The target is an acyl carrier protein from Actinomycetota.

Target sequence: MATTTITRENVEARVVETIAELGPDPAAVTPDATFESLDVDSLDLVELTQVVEDEFGVAIPSEDAVKLKTVGDAIEYVVAHGS

Starting minibinder: SHYLKEFVKRAKGAAEIVNYLINNFGFNKESLKVWLLVHRDVKKDYKKFLKEIKGLGLSEEEAVEIFKNMMRKKLPGFPDYIVDFMVYTIAYPQ

Structure prediction before any mutation:
């Protein structure tokens, strides 16, 4: 499976795009924004993890996903766990 | 249907919902992705639906039943129990 090169820029762009597709105003989807503030629920987060795994090859198991509170947390996780 | 609603209401997080799809409905990674994509769109429809019925005096249960029947018609490619489960996860979030 081909994956996209992991850079902070690529990861941020894809994460923000994915969250905006869930409904939030793109302008509100900033690294400091909490998933709670964006009305992103736990199943929405599962969808985000699937997109990230497919795009970047980084798995986010459920035990780690529950610890992610902000958009920035998700970006940092993917960057830190990327090959 | 009553069992599915009660299960969803008592589920303690997304992991229990996903495990139910896999273990009881036989979902794999691909079908889970499809279901999650549809789920986000149905959630948007539910929010619009609630605004449209505001002030009509419907109970929560009545509103969920009406919306569930609407989604069964809109999503004929899914078995009714799959649609019902999806609607319950939206109406009774974890």

All structures and binding effects here came from computation rather than measurement.

The first variant changed the binder's A to R at position 14 and L to V at position 37. A14 had rested against the target's S42 and L43, while L37 only grazed its E47. Predicted affinity decreased sharply, and no reliable binding arrangement emerged. Arginine may have been too large for the space at 14, although it was not tested alone. The starting design remained the template.

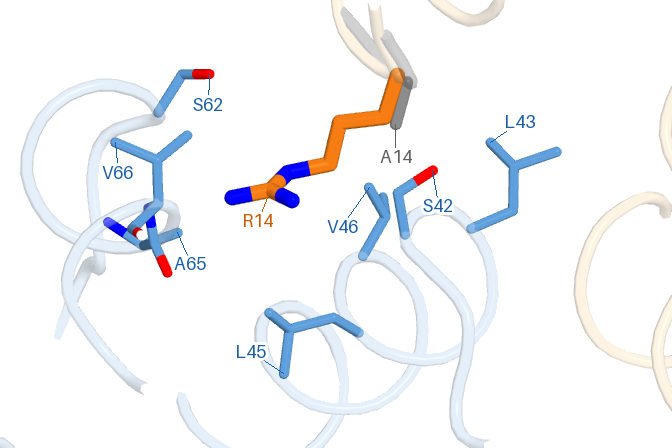
A to R at binder position 14 near target S42, L43 and V46, with the old side chain gray, the new one orange and target residues blue. The close-ups each come from a single predicted structure, whose polar contacts are dashed; the text follows the consensus of the predictions, so the two can differ.

Next came W to F at position 35 and L to R at position 37, both in the binder's third helix. W35 had leaned on target L43, and L37 lay just within reach of target E47. This variant came out ahead in the prediction and became the template. F35 made no consistent contact and R37 only brushed E47, so the contacts do not explain the gain, though added positive charge may suit this acidic target.

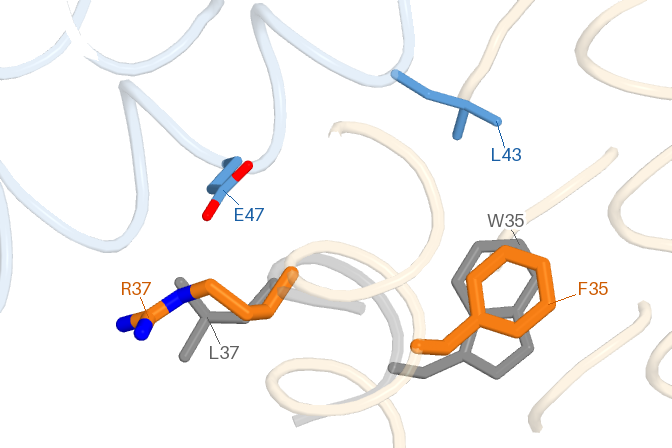
W to F at position 35 and L to R at position 37, with target L43 and E47.

I to W at position 17 was paired with K to Y at position 43. I17 had touched target L43, while K43 formed salt bridges with target D41 and D44 and a hydrogen bond to the D39 backbone. Predicted affinity was far lower, and the binder could not be placed with confidence. Tyrosine lacks the charge for those salt bridges, and tryptophan may have added crowding.

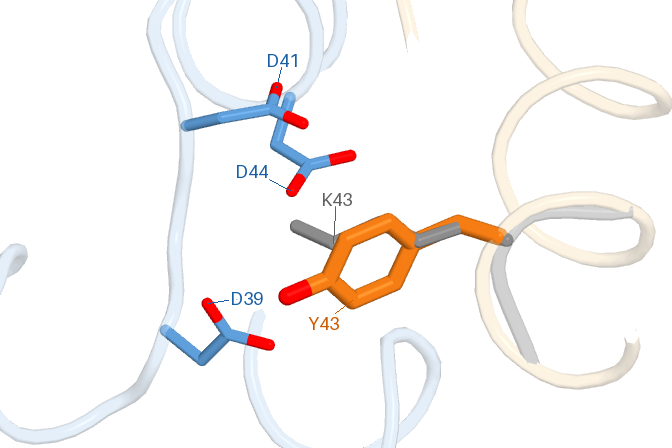
K to Y at position 43, overlaid on the template's pose, with target D39, D41 and D44.

Another variant carried I to S at position 17 and Q to A at position 94. I17 had covered target L43 from the second helix, whereas the terminal Q94 scarcely reached target S42. Predicted affinity decreased. S17 hardly met L43, and A94 stayed marginal. Lost hydrophobic packing probably outweighed the contacts gained by binder A14 and K47.

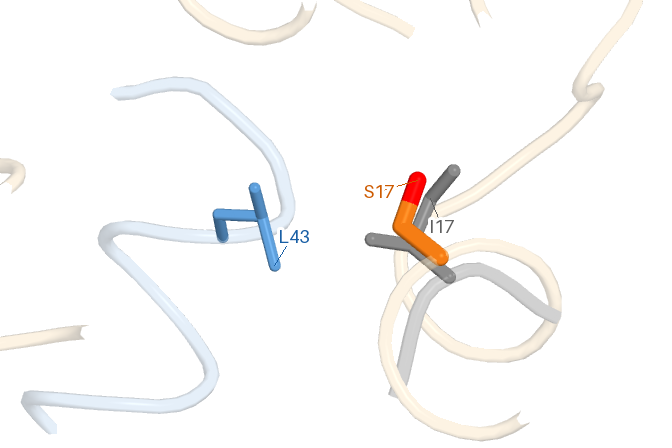
I to S at position 17, beside target L43.

Three replacements were then combined: V to A at position 38, H to R at position 39 and M to R at position 70. Only H39 had a steady partner, target L43. Predicted affinity increased, and all three entered the template. R39 kept the L43 contact and added salt bridges to target D41 and D44, while A38 and R70 made no lasting contact. Arginine's long stem and charged tip suit this mixed patch, making R39 a plausible contributor, though its effect was not isolated.

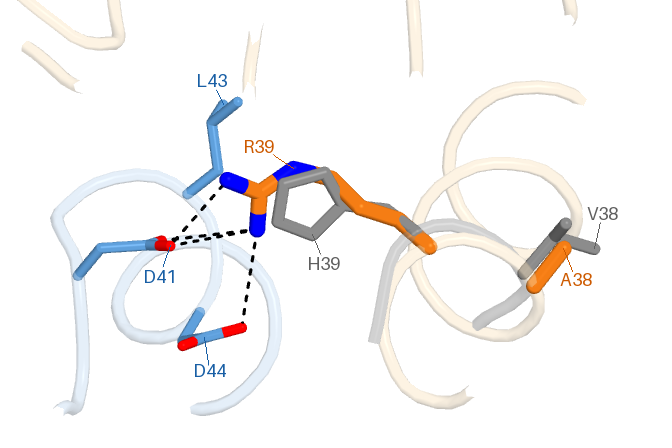
H to R at position 39 and V to A at position 38, with target D41, L43 and D44.

The next variant had I to V at position 17, R to K at position 39 and R to W at position 40. On the target, I17 had contacted L43, R39 had held D41, L43 and D44, and R40 had lain against L22 while pairing with E21 and E47. It came out far behind in the prediction. V17 and K39 kept the same partners. W40 spread over target T18, L22, D44 and E47 and hydrogen-bonded to E21. Covering acidic groups without balancing their charge may have been costly.

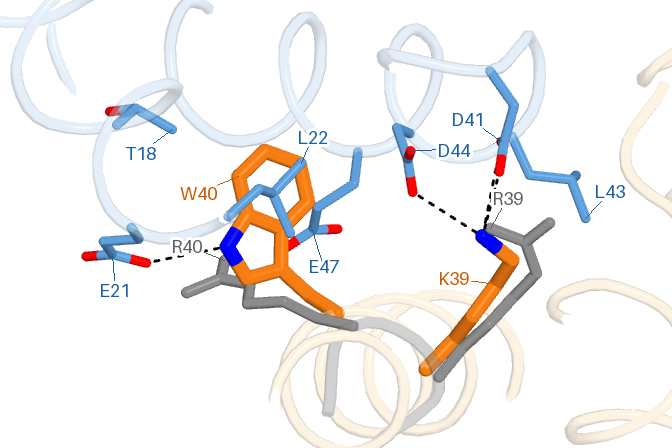
R to W at position 40 and R to K at position 39, with target E21, L22, D41, D44 and E47.

A to G at position 14 came with R to Y at position 40. A14 had sat against target S42 and L43, and R40 had bridged target E21 and E47. Predicted affinity was higher, making this the template. The binder shifted, with Y40 lying across target L22, G23, P24 and D39 and hydrogen-bonding to the L38 backbone. Binder L36 and R37 gained contacts with target L22 and G23, respectively, while G14 touched only lightly. Tyrosine's fit against these loops may have repaid the lost salt bridges, and glycine may have allowed room for the move.

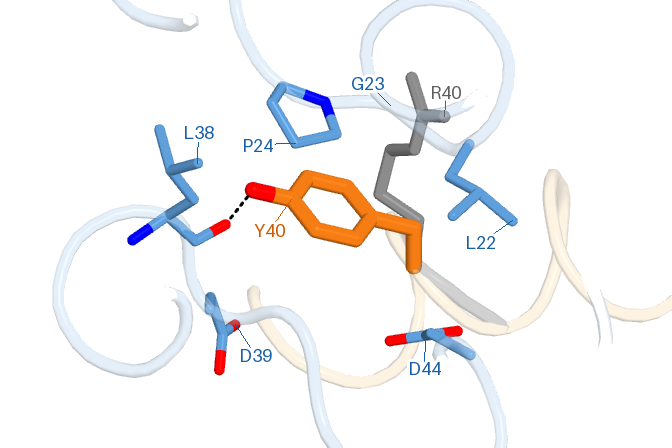
R to Y at position 40, the old binder overlaid on the new pose, with target L22, G23, P24, L38 and D39.

The following replacements were L to T at position 32, K to N at position 43 and K to R at position 47. L32 had skimmed target E47 and Q50, K43 had engaged target D39, D41 and D44, and K47 had paired with D39. Predicted affinity decreased greatly. None of the new residues held a stable contact, suggesting that the lost grip on the aspartates mattered.

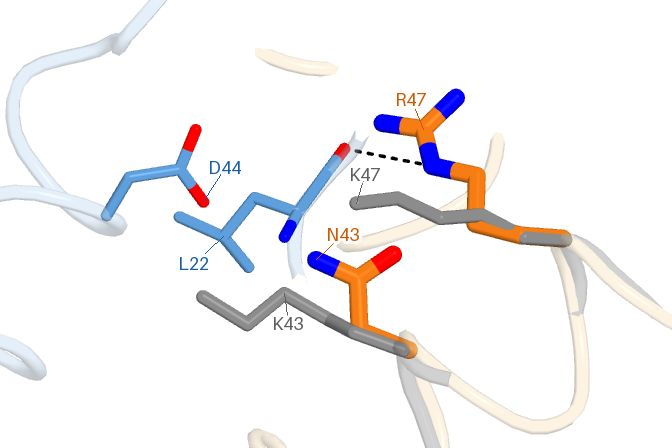
K to N at position 43 and K to R at position 47, the old binder overlaid on the new pose, with target L22 and D44.

R to N at position 37 was tried with R to K at position 39. R37 had rested on target L22 and G23, and R39 on target D41, L43 and D44. The prediction put this variant far behind. N37 hydrogen-bonded to the target backbone at E21 and L22, and K39 preserved arginine's partners, but binder Y40 lost L22. Poorer packing there may have contributed, though the contacts hardly explain so large a drop.

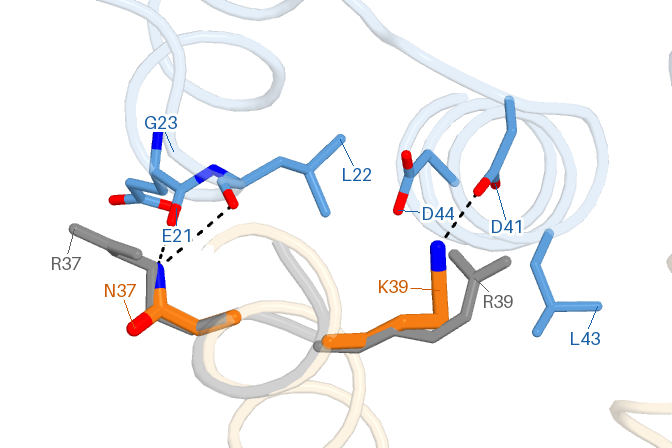
R to N at position 37 and R to K at position 39, with target E21, L22, D41 and D44.

Then came F to L at position 35 and Y to I at position 40. F35 had only brushed target L43, whereas Y40 had spanned the target's loops. Predicted affinity was lower. The binder shifted, L35 had no regular partner, and I40 retained only target L22. Isoleucine presumably lacked both the reach and the hydrogen-bonding group of tyrosine.

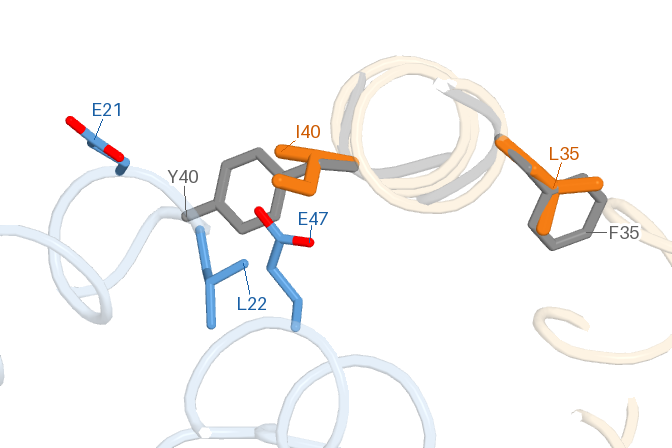
Y to I at position 40 and F to L at position 35, the old binder overlaid on the new pose, with target E21, L22 and E47.

One variant combined V to T at position 18, L to A at position 36 and R to M at position 39. V18 had touched target V46, L36 had nestled among target L22, L43 and E47, and R39 had bridged target D41 and D44. Predicted affinity decreased steeply, with no dependable model of the complex. Removing hydrophobic bulk and charge together probably left too little to anchor it.

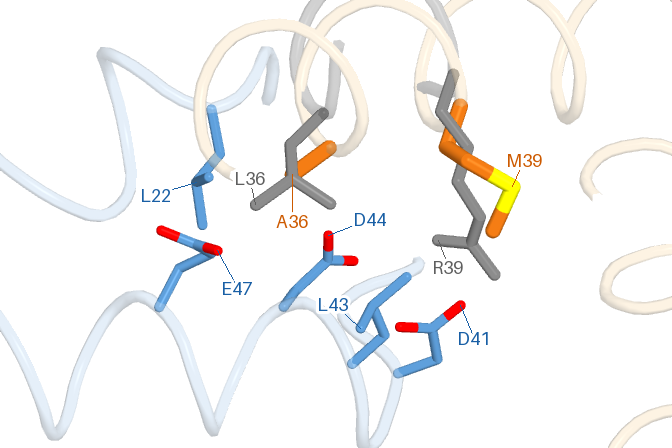
L to A at position 36 and R to M at position 39, with target L22, D41, L43, D44 and E47.

L to N at position 32 was joined by Y to N at position 40 and K to W at position 43. L32 had lightly touched target E47 and Q50, Y40 had lain along the target's loops, and K43 had held target D39, D41 and D44. Predicted affinity was much lower. The binder moved, leaving N32 without a consistent partner, N40 hydrogen-bonded to target E47 and W43 resting on target D39. Giving up both the loop packing and the lysine's salt bridges was the likely cost.

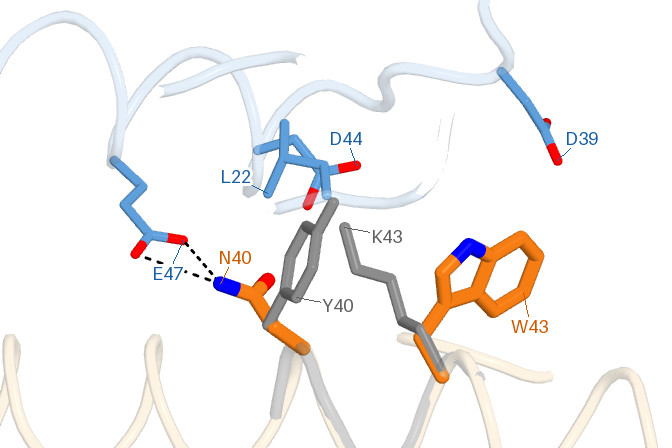
Y to N at position 40 and K to W at position 43, the old binder overlaid on the new pose, with target L22, D39, D44 and E47.

I to W at position 17, V to F at position 18 and Y to E at position 40 followed. The old residues had contacted the target's L43, V46 and loops, respectively. This variant came out far behind in the prediction. W17 and F18 kept those partners, with F18 also reaching target Q50, but E40 lost the loops and sat close to target E47. Repulsion between the two acids likely compounded the loss of tyrosine.

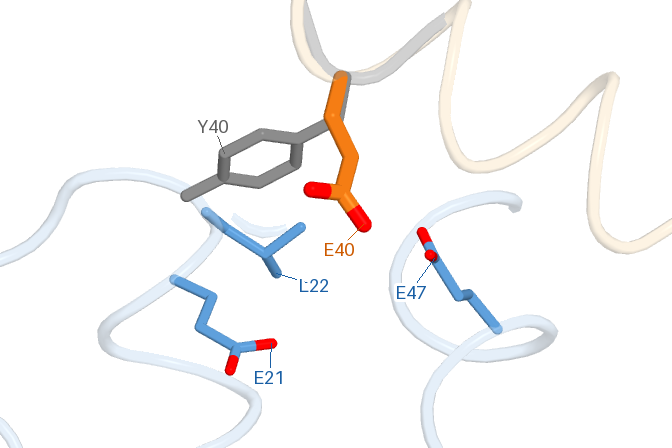
Y to E at position 40, the old binder overlaid on the new pose, with target E21, L22 and E47.

The next pair was K to R at position 33 and L to Y at position 36. K33 had only grazed target E21 and E47, while L36 had fitted between target L22, L43 and E47. Predicted affinity decreased. R33 stayed at the margin, and Y36 kept leucine's partners while adding target D44 and a hydrogen bond to the L43 backbone. The extra contacts do not account for the decline, though the larger ring may have crowded the site or shielded D44 from water.

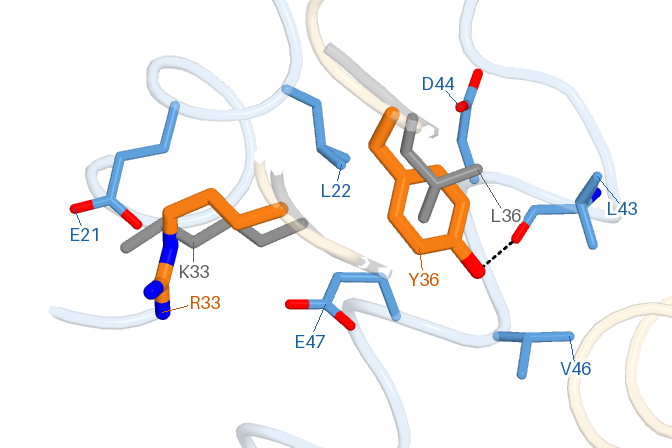
L to Y at position 36 and K to R at position 33, with target E21, L22, L43, D44 and E47.

A further variant brought A to L at position 15, K to S at position 29 and L to E at position 36. A15 had skimmed target V46 and S62, K29 had formed a salt bridge with target D54, and L36 had sat among target L22, L43 and E47. It came out behind in the prediction. L15 settled against V46, but S29 held no partner, and E36 kept only L43 while approaching target D44. An acid beside another acid, together with the missing salt bridge, probably outweighed the added packing.

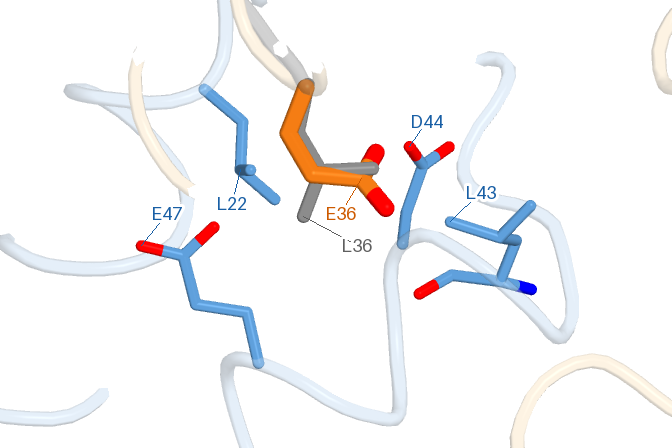
L to E at position 36, with target L22, L43, D44 and E47.

K to R at position 33 was also tried with K to D at position 43. K33 had been at the edge of target E21 and E47, and K43 had engaged the target's D39, D41 and D44. Predicted affinity was far lower. R33 remained peripheral, and D43 made no lasting contact. A negative side chain facing that aspartate cluster was presumably repelled, and a new salt bridge from binder K44 to target D39 did not appear to compensate.

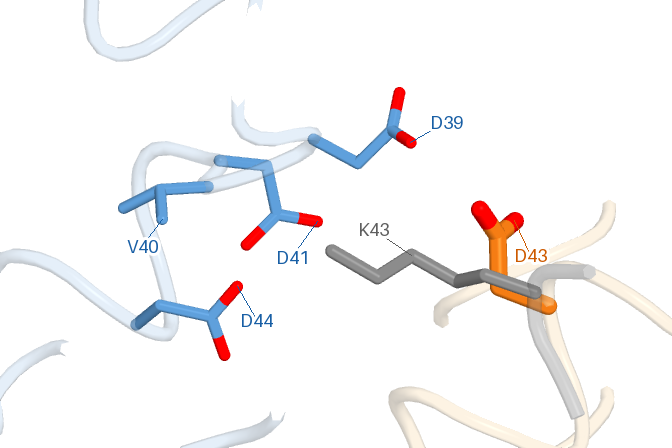
K to D at position 43, with target D39, V40, D41 and D44.

Next were A to Q at position 15, K to R at position 29 and Y to M at position 40. A15 had scarcely met target V46 and S62, K29 had paired with target D54, and Y40 had covered the target's loops. The prediction placed this variant behind the template. Q15 lay against S62, and R29 bridged target E53 as well as D54. The binder shifted, however, and M40 sat on target E21, L22 and E47. As with isoleucine, leaving the loops and losing the hydrogen bond to target L38 may have cost more than the other contacts returned.

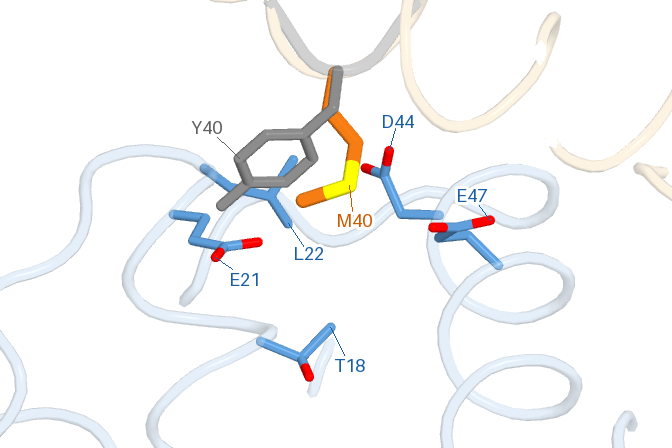
Y to M at position 40, the old binder overlaid on the new pose, with target E21, L22 and E47.

R to E at position 37 was combined with T to V at position 89, in the binder's fifth helix. R37 had leaned on target L22 and G23, and T89 on target L43. Predicted affinity decreased sharply. E37 found no regular partner, and V89 only brushed L43. Reversing the charge near target E21 probably hurt, though packing was lost at both positions.

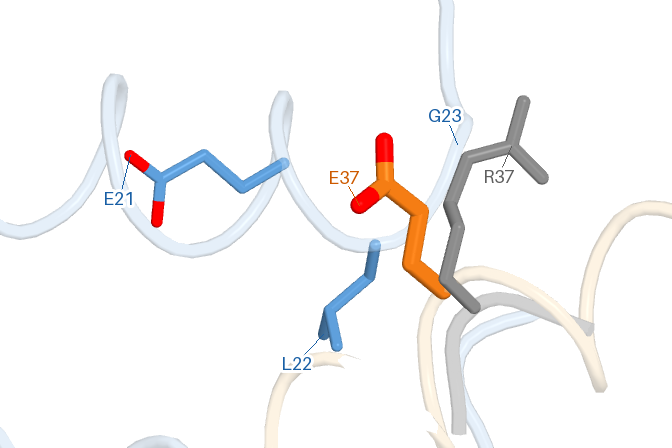
R to E at position 37, with target E21, L22 and G23.

Another pairing was R to Y at position 37 with R to Q at position 39. R37 had touched target L22 and G23, while R39 had lain on target L43 and bridged D41 and D44. This variant came out far behind in the prediction. Both new side chains made only glancing contact, and binder L36 lost target L22. Removing two positive charges and their packing likely explains it, since neutral glutamine cannot form salt bridges.

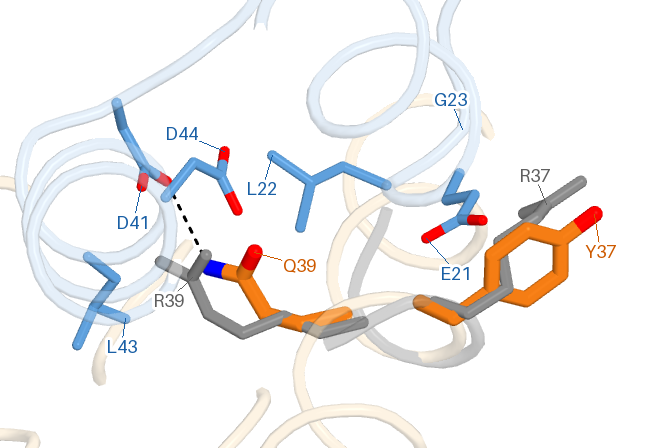
R to Y at position 37 and R to Q at position 39, with target E21, L22, G23, D41, L43 and D44.

The best design overall was the template carrying G14, F35, R37, A38, R39, Y40 and R70. Its predicted affinity was far higher than that of the starting design, and its interface was modelled with confidence.

Final minibinder: SHYLKEFVKRAKGGAEIVNYLINNFGFNKESLKVFLRARYDVKKDYKKFLKEIKGLGLSEEEAVEIFKNRMRKKLPGFPDYIVDFMVYTIAYPQ

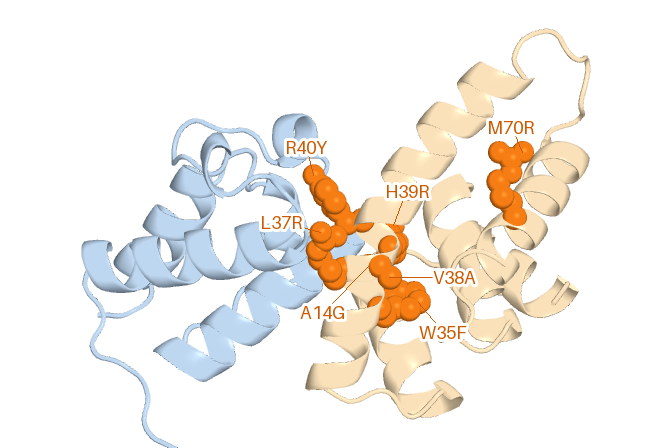
The whole final complex, with the target pale blue, the binder pale orange and the side chains that differ from the start as orange spheres.

Against this target, the predictions favored a hydrophobic center bordered by positive charge, carried mostly by the binder's third helix. At the center, medium-sized aliphatic residues suited the target's exposed leucines and valine: binder I17 on L43, V18 on V46 and L36 between L22 and L43, with T89 also covering L43. Around them, binder R39 and K43 paired with target D41 and D44, K47 with target D39, and K29 with target D54. Tyrosine was favored at position 40, where it reached the target's loops and L38 backbone, alongside arginine at 37 and a small residue at 14.

The predictions disfavored variants with acids at binder positions 36, 37, 40 or 43, neutral replacements for R39 or K43, or much larger side chains at 14, 17 or 36. Even lysine at 39 appeared only in variants that came out far behind. Because replacements always came in groups, these preferences are inferences, but they suggest that matching charge and shape counted for more than simply adding contacts.